An exposed phenylalanine, on a helix that also carries an arginine and two alanines, marks this site on a glycan binding protein Y3-like domain-containing protein from Xylariales. The binder is a 67-residue helical miniprotein that lays its first helix across the site. All structures and binding effects here come from prediction, not from laboratory tests.

Target sequence: MQLNALILALLPAVATVSAECHRSGINWGVHRDAALRAVDAFCSPSGISGFFNQGQKKTRCVNTGQQHVDLEVQWVGRGGLTLNDGDCQKRLKDEILACDRGGRKTTADWYFSADPNEGRC

Starting binder, the first baseline: QQEQQRQQIEEKEAQQKLVYEFEREELLLAMKANEGGDPQRQQRLQQQLQQLQRQYEEFMRRMAAQQ

Predicted complex (target, then binder):
């Protein structure tokens, strides 16, 4: 059966890192837009983008009203590398938009996390 | 001569400016959204904005004193 031979070609994604939406905890609710704006503001070299040493993690607790968002970025690859502002924005916004309770994902040795929490920093 | 200290101060100022500018804009947006709404909430938002500005001004004074 020719389809059985091609099934192995359809499994390459099993070995890749996948996004993990939080299954519990608080939702963004009305604060999702503020979290997206926080990503726009904090994806800068003074925030959480820019140059990373090997294994370096940059984090920010950002007040979005009655909630806060915890933003994390980590370079887990070898050597030093720079994360530009646009990639920082896209990757963190993907987690905010895809996951109602926040999420995290590692892609190409970059770890990104956006997590809503109750209260202020 | 502490070049590392100067860089640390400049970095802290840039980070705090980013925090201040973001929170100020969020408070202004919240105040605009509350126009014609609960007046106690409006007063609370305005007090938060004033406190934010005082905290930033005090931070900047402390950083200037370290130079």
């Amino acid at each position: 059966m020719q389809l059985n031979a091609l099934i192995l070609a359809l499994l390459p994604a099993v070995a890749t890192v996948s996004a993990e939406c939080h299954r519990s905890g608080i939702n963004w609710g009305v604060h999702r837009d503020a979290a997206l704006r926080a990503v726009d503001a904090f994806c800068s070299p003074s925030g959480i983008s820019g140059f990373f040493n090997q294994g370096q993690k940059k984090t920010r607790c950002v007040n979005t009203g009655q909630q806060h968002v915890d933003l994390e970025v980590q370079w887990v690859g070898r050597g030093g590398l720079t994360l530009n502002d646009g990639d920082c924005q896209k990757r963190l916004k993907d987690e905010i938009l895809a996951c109602d309770r926040g999420g995290r994902k590692t892609t190409a040795d970059w770890y990104f996390s956006a997590d809503p929490n109750e209260g202020r920093c | 001569q502490q070049e590392q200290q100067r860089q640390q101060i400049e970095e802290k100022e840039a980070q705090q400016k980013l925090v201040y500018e973001f929170e100020r804009e969020e408070l202004l947006l919240a105040m605009k959204a509350n126009e014609g709404g609960d007046p106690q909430r409006q007063q609370r938002l305005q007090q938060q904005l004033q406190q934010l500005q005082r905290q930033y001004e005090e931070f900047m004074r402390r950083m200037a004193a370290q130079q």

## Variant 1: Leu18Ala

The binder's Leu18 rests against the target's Phe42 and Ser46. With Leu18Ala in place, the baseline is predicted to remain the better binder. Alanine only grazes Phe42 and loses Ser46, probably leaving this patch poorly covered.

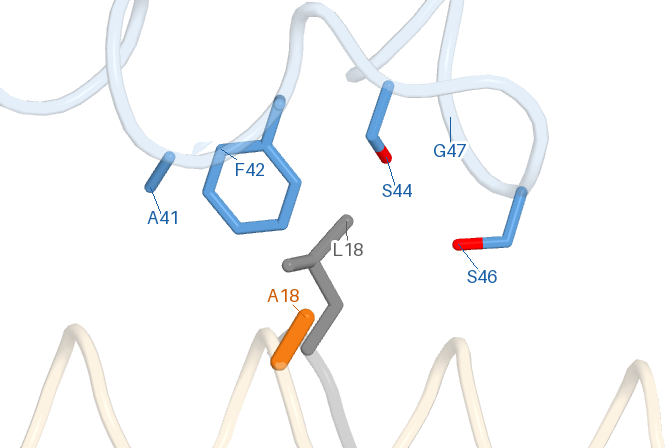
Leu18Ala beside target Phe42 and Ser46, with the old side chain gray, the new one orange and target residues blue. In every panel, a dashed line is a polar contact in that particular model; the description keeps to bonds found in a majority of the models.

## Variant 2: Glu26Leu

The binder's Glu26 forms a salt bridge with the target's Arg37. The binder bearing Glu26Leu is predicted to stick far worse than the baseline. Leucine contacts the target's Thr64 instead, which seems a poor trade for a charge pair.

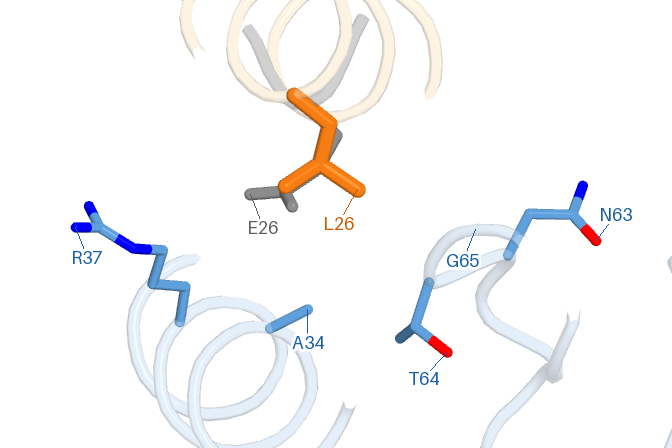
Glu26Leu near target Arg37 and Thr64.

## Variant 3: Ala14Val

Binder Ala14 just brushes the target's Ser46. Ala14Val severely impairs predicted binding, and the binder has no reliable placement. Branched valine may crowd the Ser46 loop or suit the helix less well, but so faint a contact does not establish a cause.

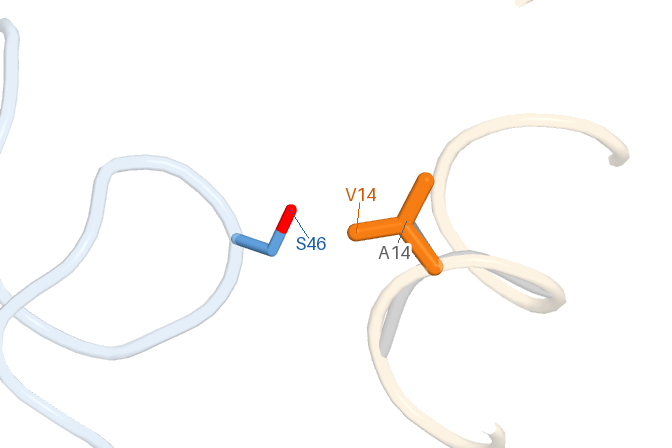
Ala14Val, overlaid on the baseline pose, beside target Ser46.

## Variant 4: Leu18Ile and Gln66Leu

Binder Leu18 covers target Phe42 and Ser46, while Gln66, on the second helix, makes no lasting target contact. Leu18Ile with Gln66Leu registers as a predicted affinity gain, and both mutations enter the baseline.

Ile18 keeps both contacts and adds the target's Ala41, while Leu66 stays off the interface. A better fit at position 18 is plausible, although neither mutation is tested alone.

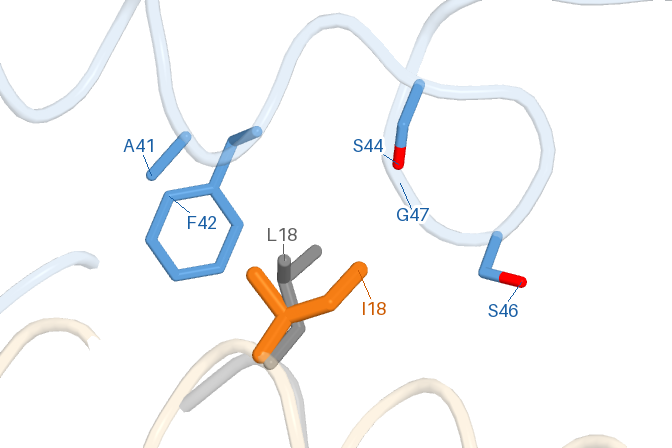
Leu18Ile near target Ala41, Phe42 and Ser46.

## Variant 5: Glu26Gln and Leu29Asp

Binder Glu26 pairs with the target's Arg37, and binder Leu29 leans on the same arginine. If Glu26Gln and Leu29Asp go in, the baseline is expected to bind far better. The variant's pose is uncertain. Glutamine lacks the charge and aspartate lacks the nonpolar bulk, so either could weaken the hold on Arg37.

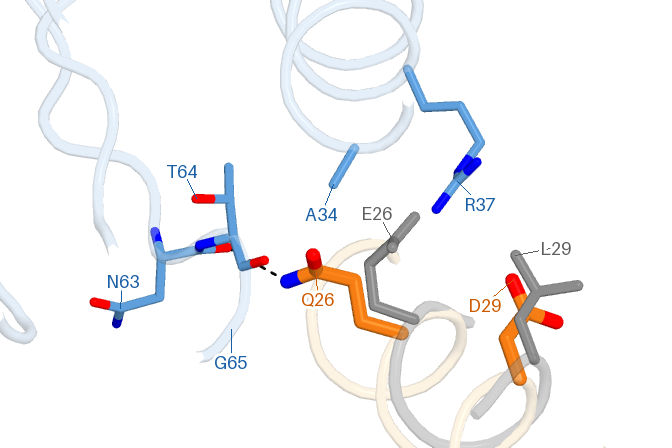
Glu26Gln and Leu29Asp near target Ala34 and Arg37.

## Variant 6: Ile18Val and Phe22Glu

Binder Ile18 touches target Ala41, Phe42 and Ser46, and binder Phe22 nestles among Arg37, Ala38, Ala41, Phe42 and Val62. Carrying Ile18Val and Phe22Glu, the binder sticks far worse in the prediction and finds no clear position. A charge in a mostly nonpolar pocket is a likely cause, though the smaller valine may contribute.

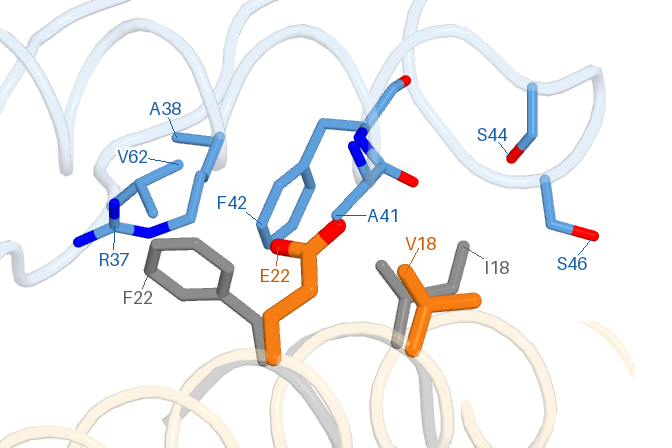
Ile18Val and Phe22Glu, overlaid on the baseline pose, near target Ala38, Ala41, Phe42 and Val62.

## Variant 7: Glu26Asp

Binder Glu26 reaches target Arg37 with its carboxylate. Glu26Asp sharply reduces computed binding and leaves the docking unresolved. Aspartate keeps the charge but is one methylene shorter, suggesting that reach matters too.

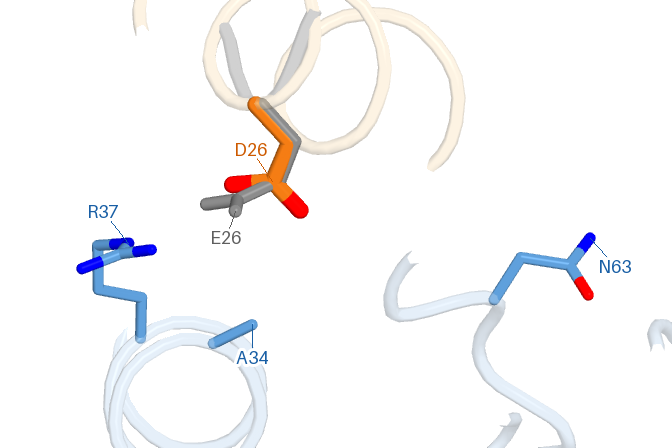
Glu26Asp, overlaid on the baseline pose, near target Arg37.

## Variant 8: Ala14Leu and Leu29Asp

Binder Ala14 lies at the edge of target Ser46, and binder Leu29 lies against Arg37. For Ala14Leu with Leu29Asp, the forecast is a large affinity loss, without a dependable pose. As with valine, extra bulk at position 14 may be unwelcome, but the loss of Leu29's packing could also be responsible.

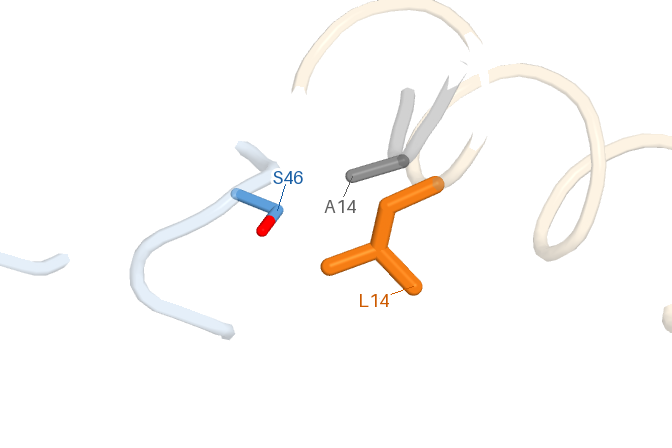
Ala14Leu beside target Ser46.

## Variant 9: Glu26Arg and Leu29Ala

Binder Glu26 and Leu29 both engage the target's Arg37. Should Glu26Arg and Leu29Ala go ahead, the baseline is predicted to be much the stronger binder. No convincing complex emerges. The new arginine would probably repel Arg37 while alanine offers it less surface, and the two effects cannot be separated.

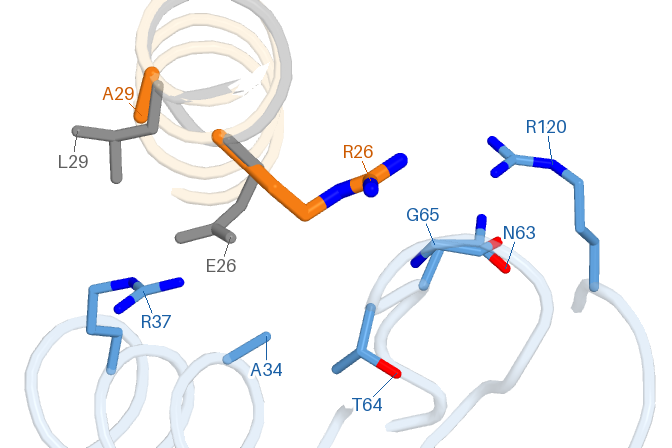
Glu26Arg and Leu29Ala, overlaid on the baseline pose, near target Arg37.

## Variant 10: Glu23Ala

Binder Glu23 lies against the target's Asn63, hydrogen bonds to it and forms a salt bridge with Arg120. The Glu23Ala binder is expected to hold on far more weakly than the baseline. Its placement is unclear, plausibly because a methyl group can supply neither polar link.

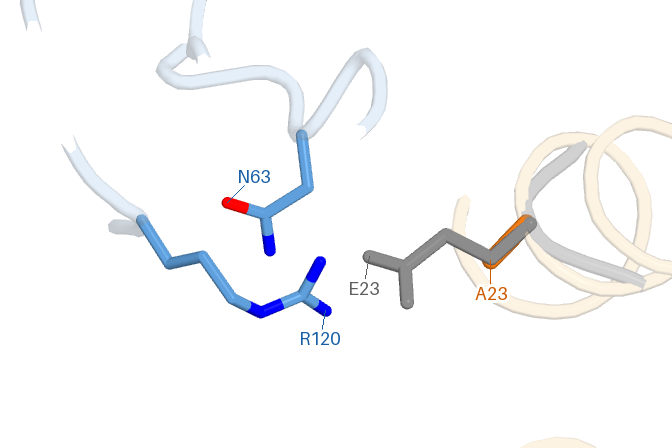
Glu23Ala, overlaid on the baseline pose, near target Asn63 and Arg120.

## Variant 11: Val19Asp and Phe22Tyr

Binder Val19 touches target Phe42, and binder Phe22 fills the pocket beside it. Together, Val19Asp and Phe22Tyr greatly impair modelled binding.

The binder adopts a different pose, with Asp19 pairing with the target's Arg120 and Tyr22 contacting His31 and Gly65. Either the added charge or the added hydroxyl may drive it off the nonpolar patch.

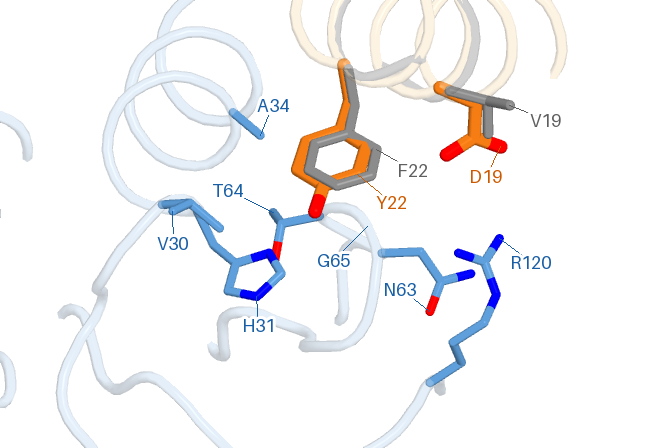
Val19Asp and Phe22Tyr near target His31, Gly65 and Arg120, with the old binder overlaid on the new pose.

## Variant 12: Ile18Glu and Glu26Leu

Binder Ile18 sits on the target's Phe42 patch, and binder Glu26 pairs with Arg37. Ile18Glu with Glu26Leu comes out as a steep predicted drop in affinity, with no settled binding mode. Glu26Leu is already very costly alone, so this says little about glutamate at position 18.

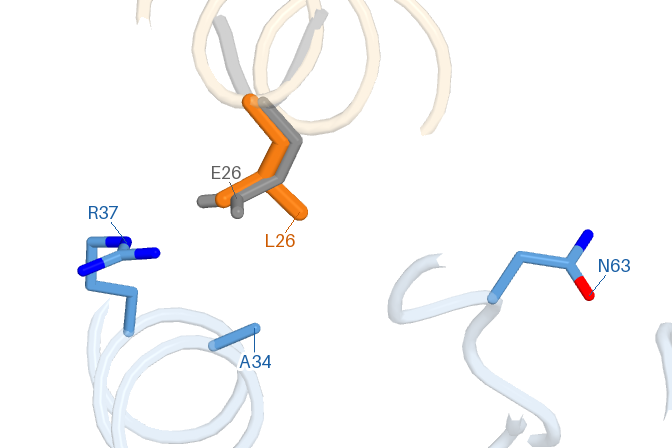
Glu26Leu, overlaid on the baseline pose, near target Arg37.

## Variant 13: Glu23Asp and Glu26Asp

Binder Glu23 links to target Asn63 and Arg120, and binder Glu26 to Arg37. With Glu23Asp and Glu26Asp installed, the baseline keeps a wide lead in predicted binding. The variant cannot be placed with confidence. Both acids may fall short of their partners, but Glu26Asp alone could account for the result.

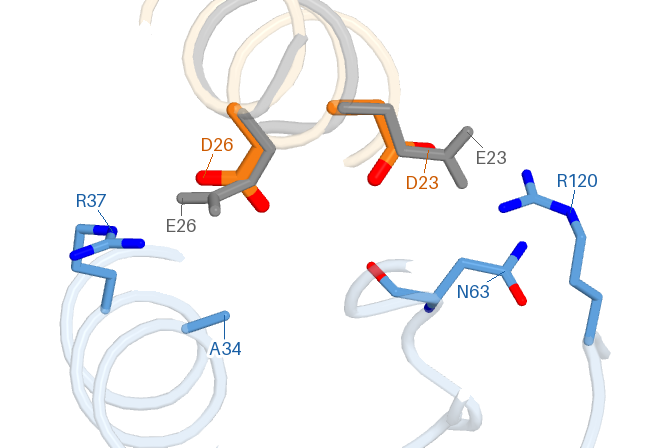
Glu23Asp and Glu26Asp, overlaid on the baseline pose, near target Arg37, Asn63 and Arg120.

## Variant 14: Glu23Gln

Binder Glu23 offers a hydrogen bond to target Asn63 and a negative charge to Arg120. The binder bearing Glu23Gln is computed to stick far worse, and its pose is ill defined. Glutamine has similar length and can still hydrogen bond, which points to the charge as the missing feature.

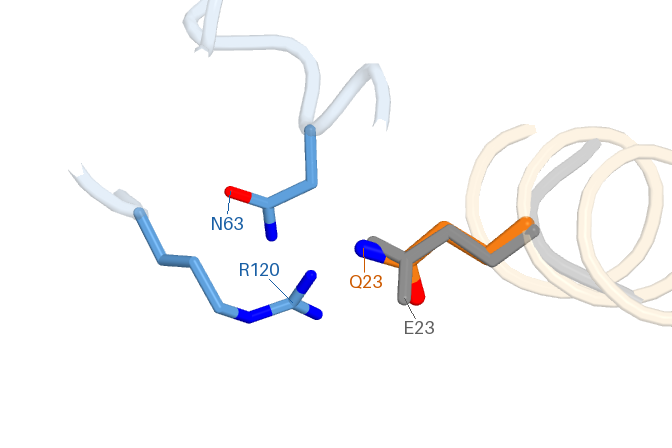
Glu23Gln, overlaid on the baseline pose, near target Asn63 and Arg120.

## Variant 15: Gln15Tyr

Binder Gln15 rests on the target's Arg60. Gln15Tyr improves predicted binding and joins the baseline.

Tyrosine keeps Arg60 and also reaches the target's Phe42 and Gly47. Its broad ring probably extends the packed surface around Phe42, enough to outweigh binder Ile18 losing touch with Ala41.

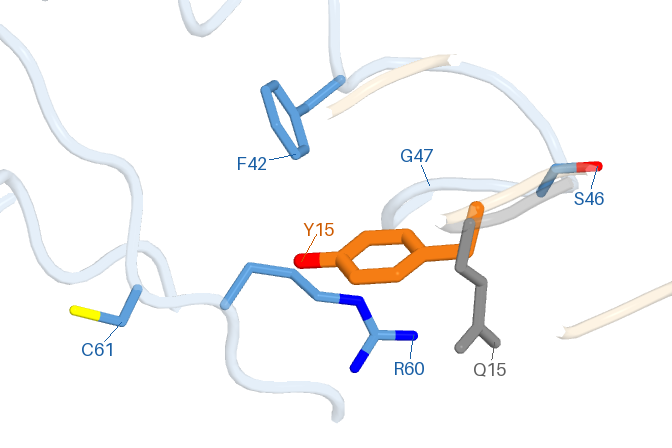
Gln15Tyr near target Phe42, Gly47 and Arg60.

## Variant 16: Phe22Glu

Binder Phe22 sits among target Arg37, Ala38, Ala41, Phe42 and Val62. For Phe22Glu alone, the prediction is a major affinity loss, with no trustworthy pose. Even with Arg37 nearby, a carboxylate seems unable to replace the ring's nonpolar packing. This mutation could therefore explain variant 6 by itself.

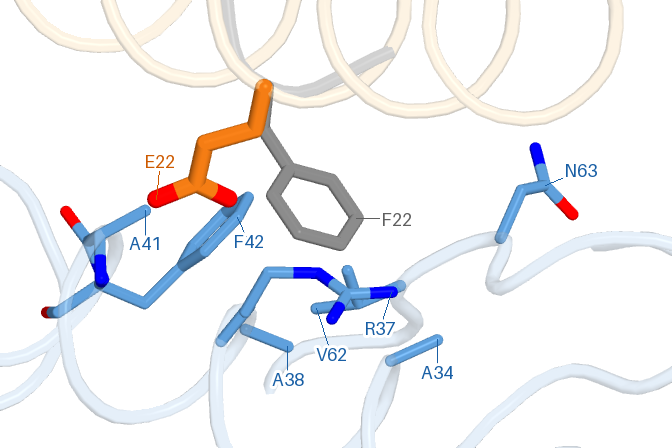
Phe22Glu, overlaid on the baseline pose, near target Arg37, Ala38, Ala41, Phe42 and Val62.

## The resulting design

The best design is variant 15, which carries Gln15Tyr, Leu18Ile and Gln66Leu. It is predicted to bind far better than the starting binder, with a confidently modelled interface.

Final binder: QQEQQRQQIEEKEAYQKIVYEFEREELLLAMKANEGGDPQRQQRLQQQLQQLQRQYEEFMRRMAALQ

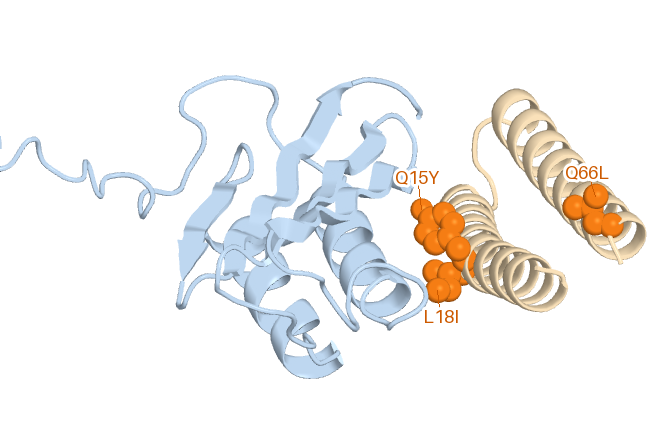
The final complex, with the target pale blue, the binder pale orange and side chains that differ from the start as orange spheres.

## What the target wants

The predictions favor a helix that surrounds the target's Phe42 with nonpolar surface. On the binder, that means phenylalanine at 22 in the pocket, tyrosine at 15 reaching toward Gly47 and Arg60, and a sizable aliphatic residue such as isoleucine at 18. Val19 completes the patch, though it is never mutated alone.

They also favor two full-length glutamates: binder Glu23 for target Asn63 and Arg120, and binder Glu26 for Arg37. Binder Leu29 adds packing against Arg37, but its separate contribution is untested.

The changes to avoid, by these predictions, are neutralizing either glutamate, shortening Glu26, putting an acid at 22, trimming 18 to alanine and enlarging Ala14. Acids at 19 or 29 appear only alongside other mutations, always with far weaker predicted binding, so they call for caution.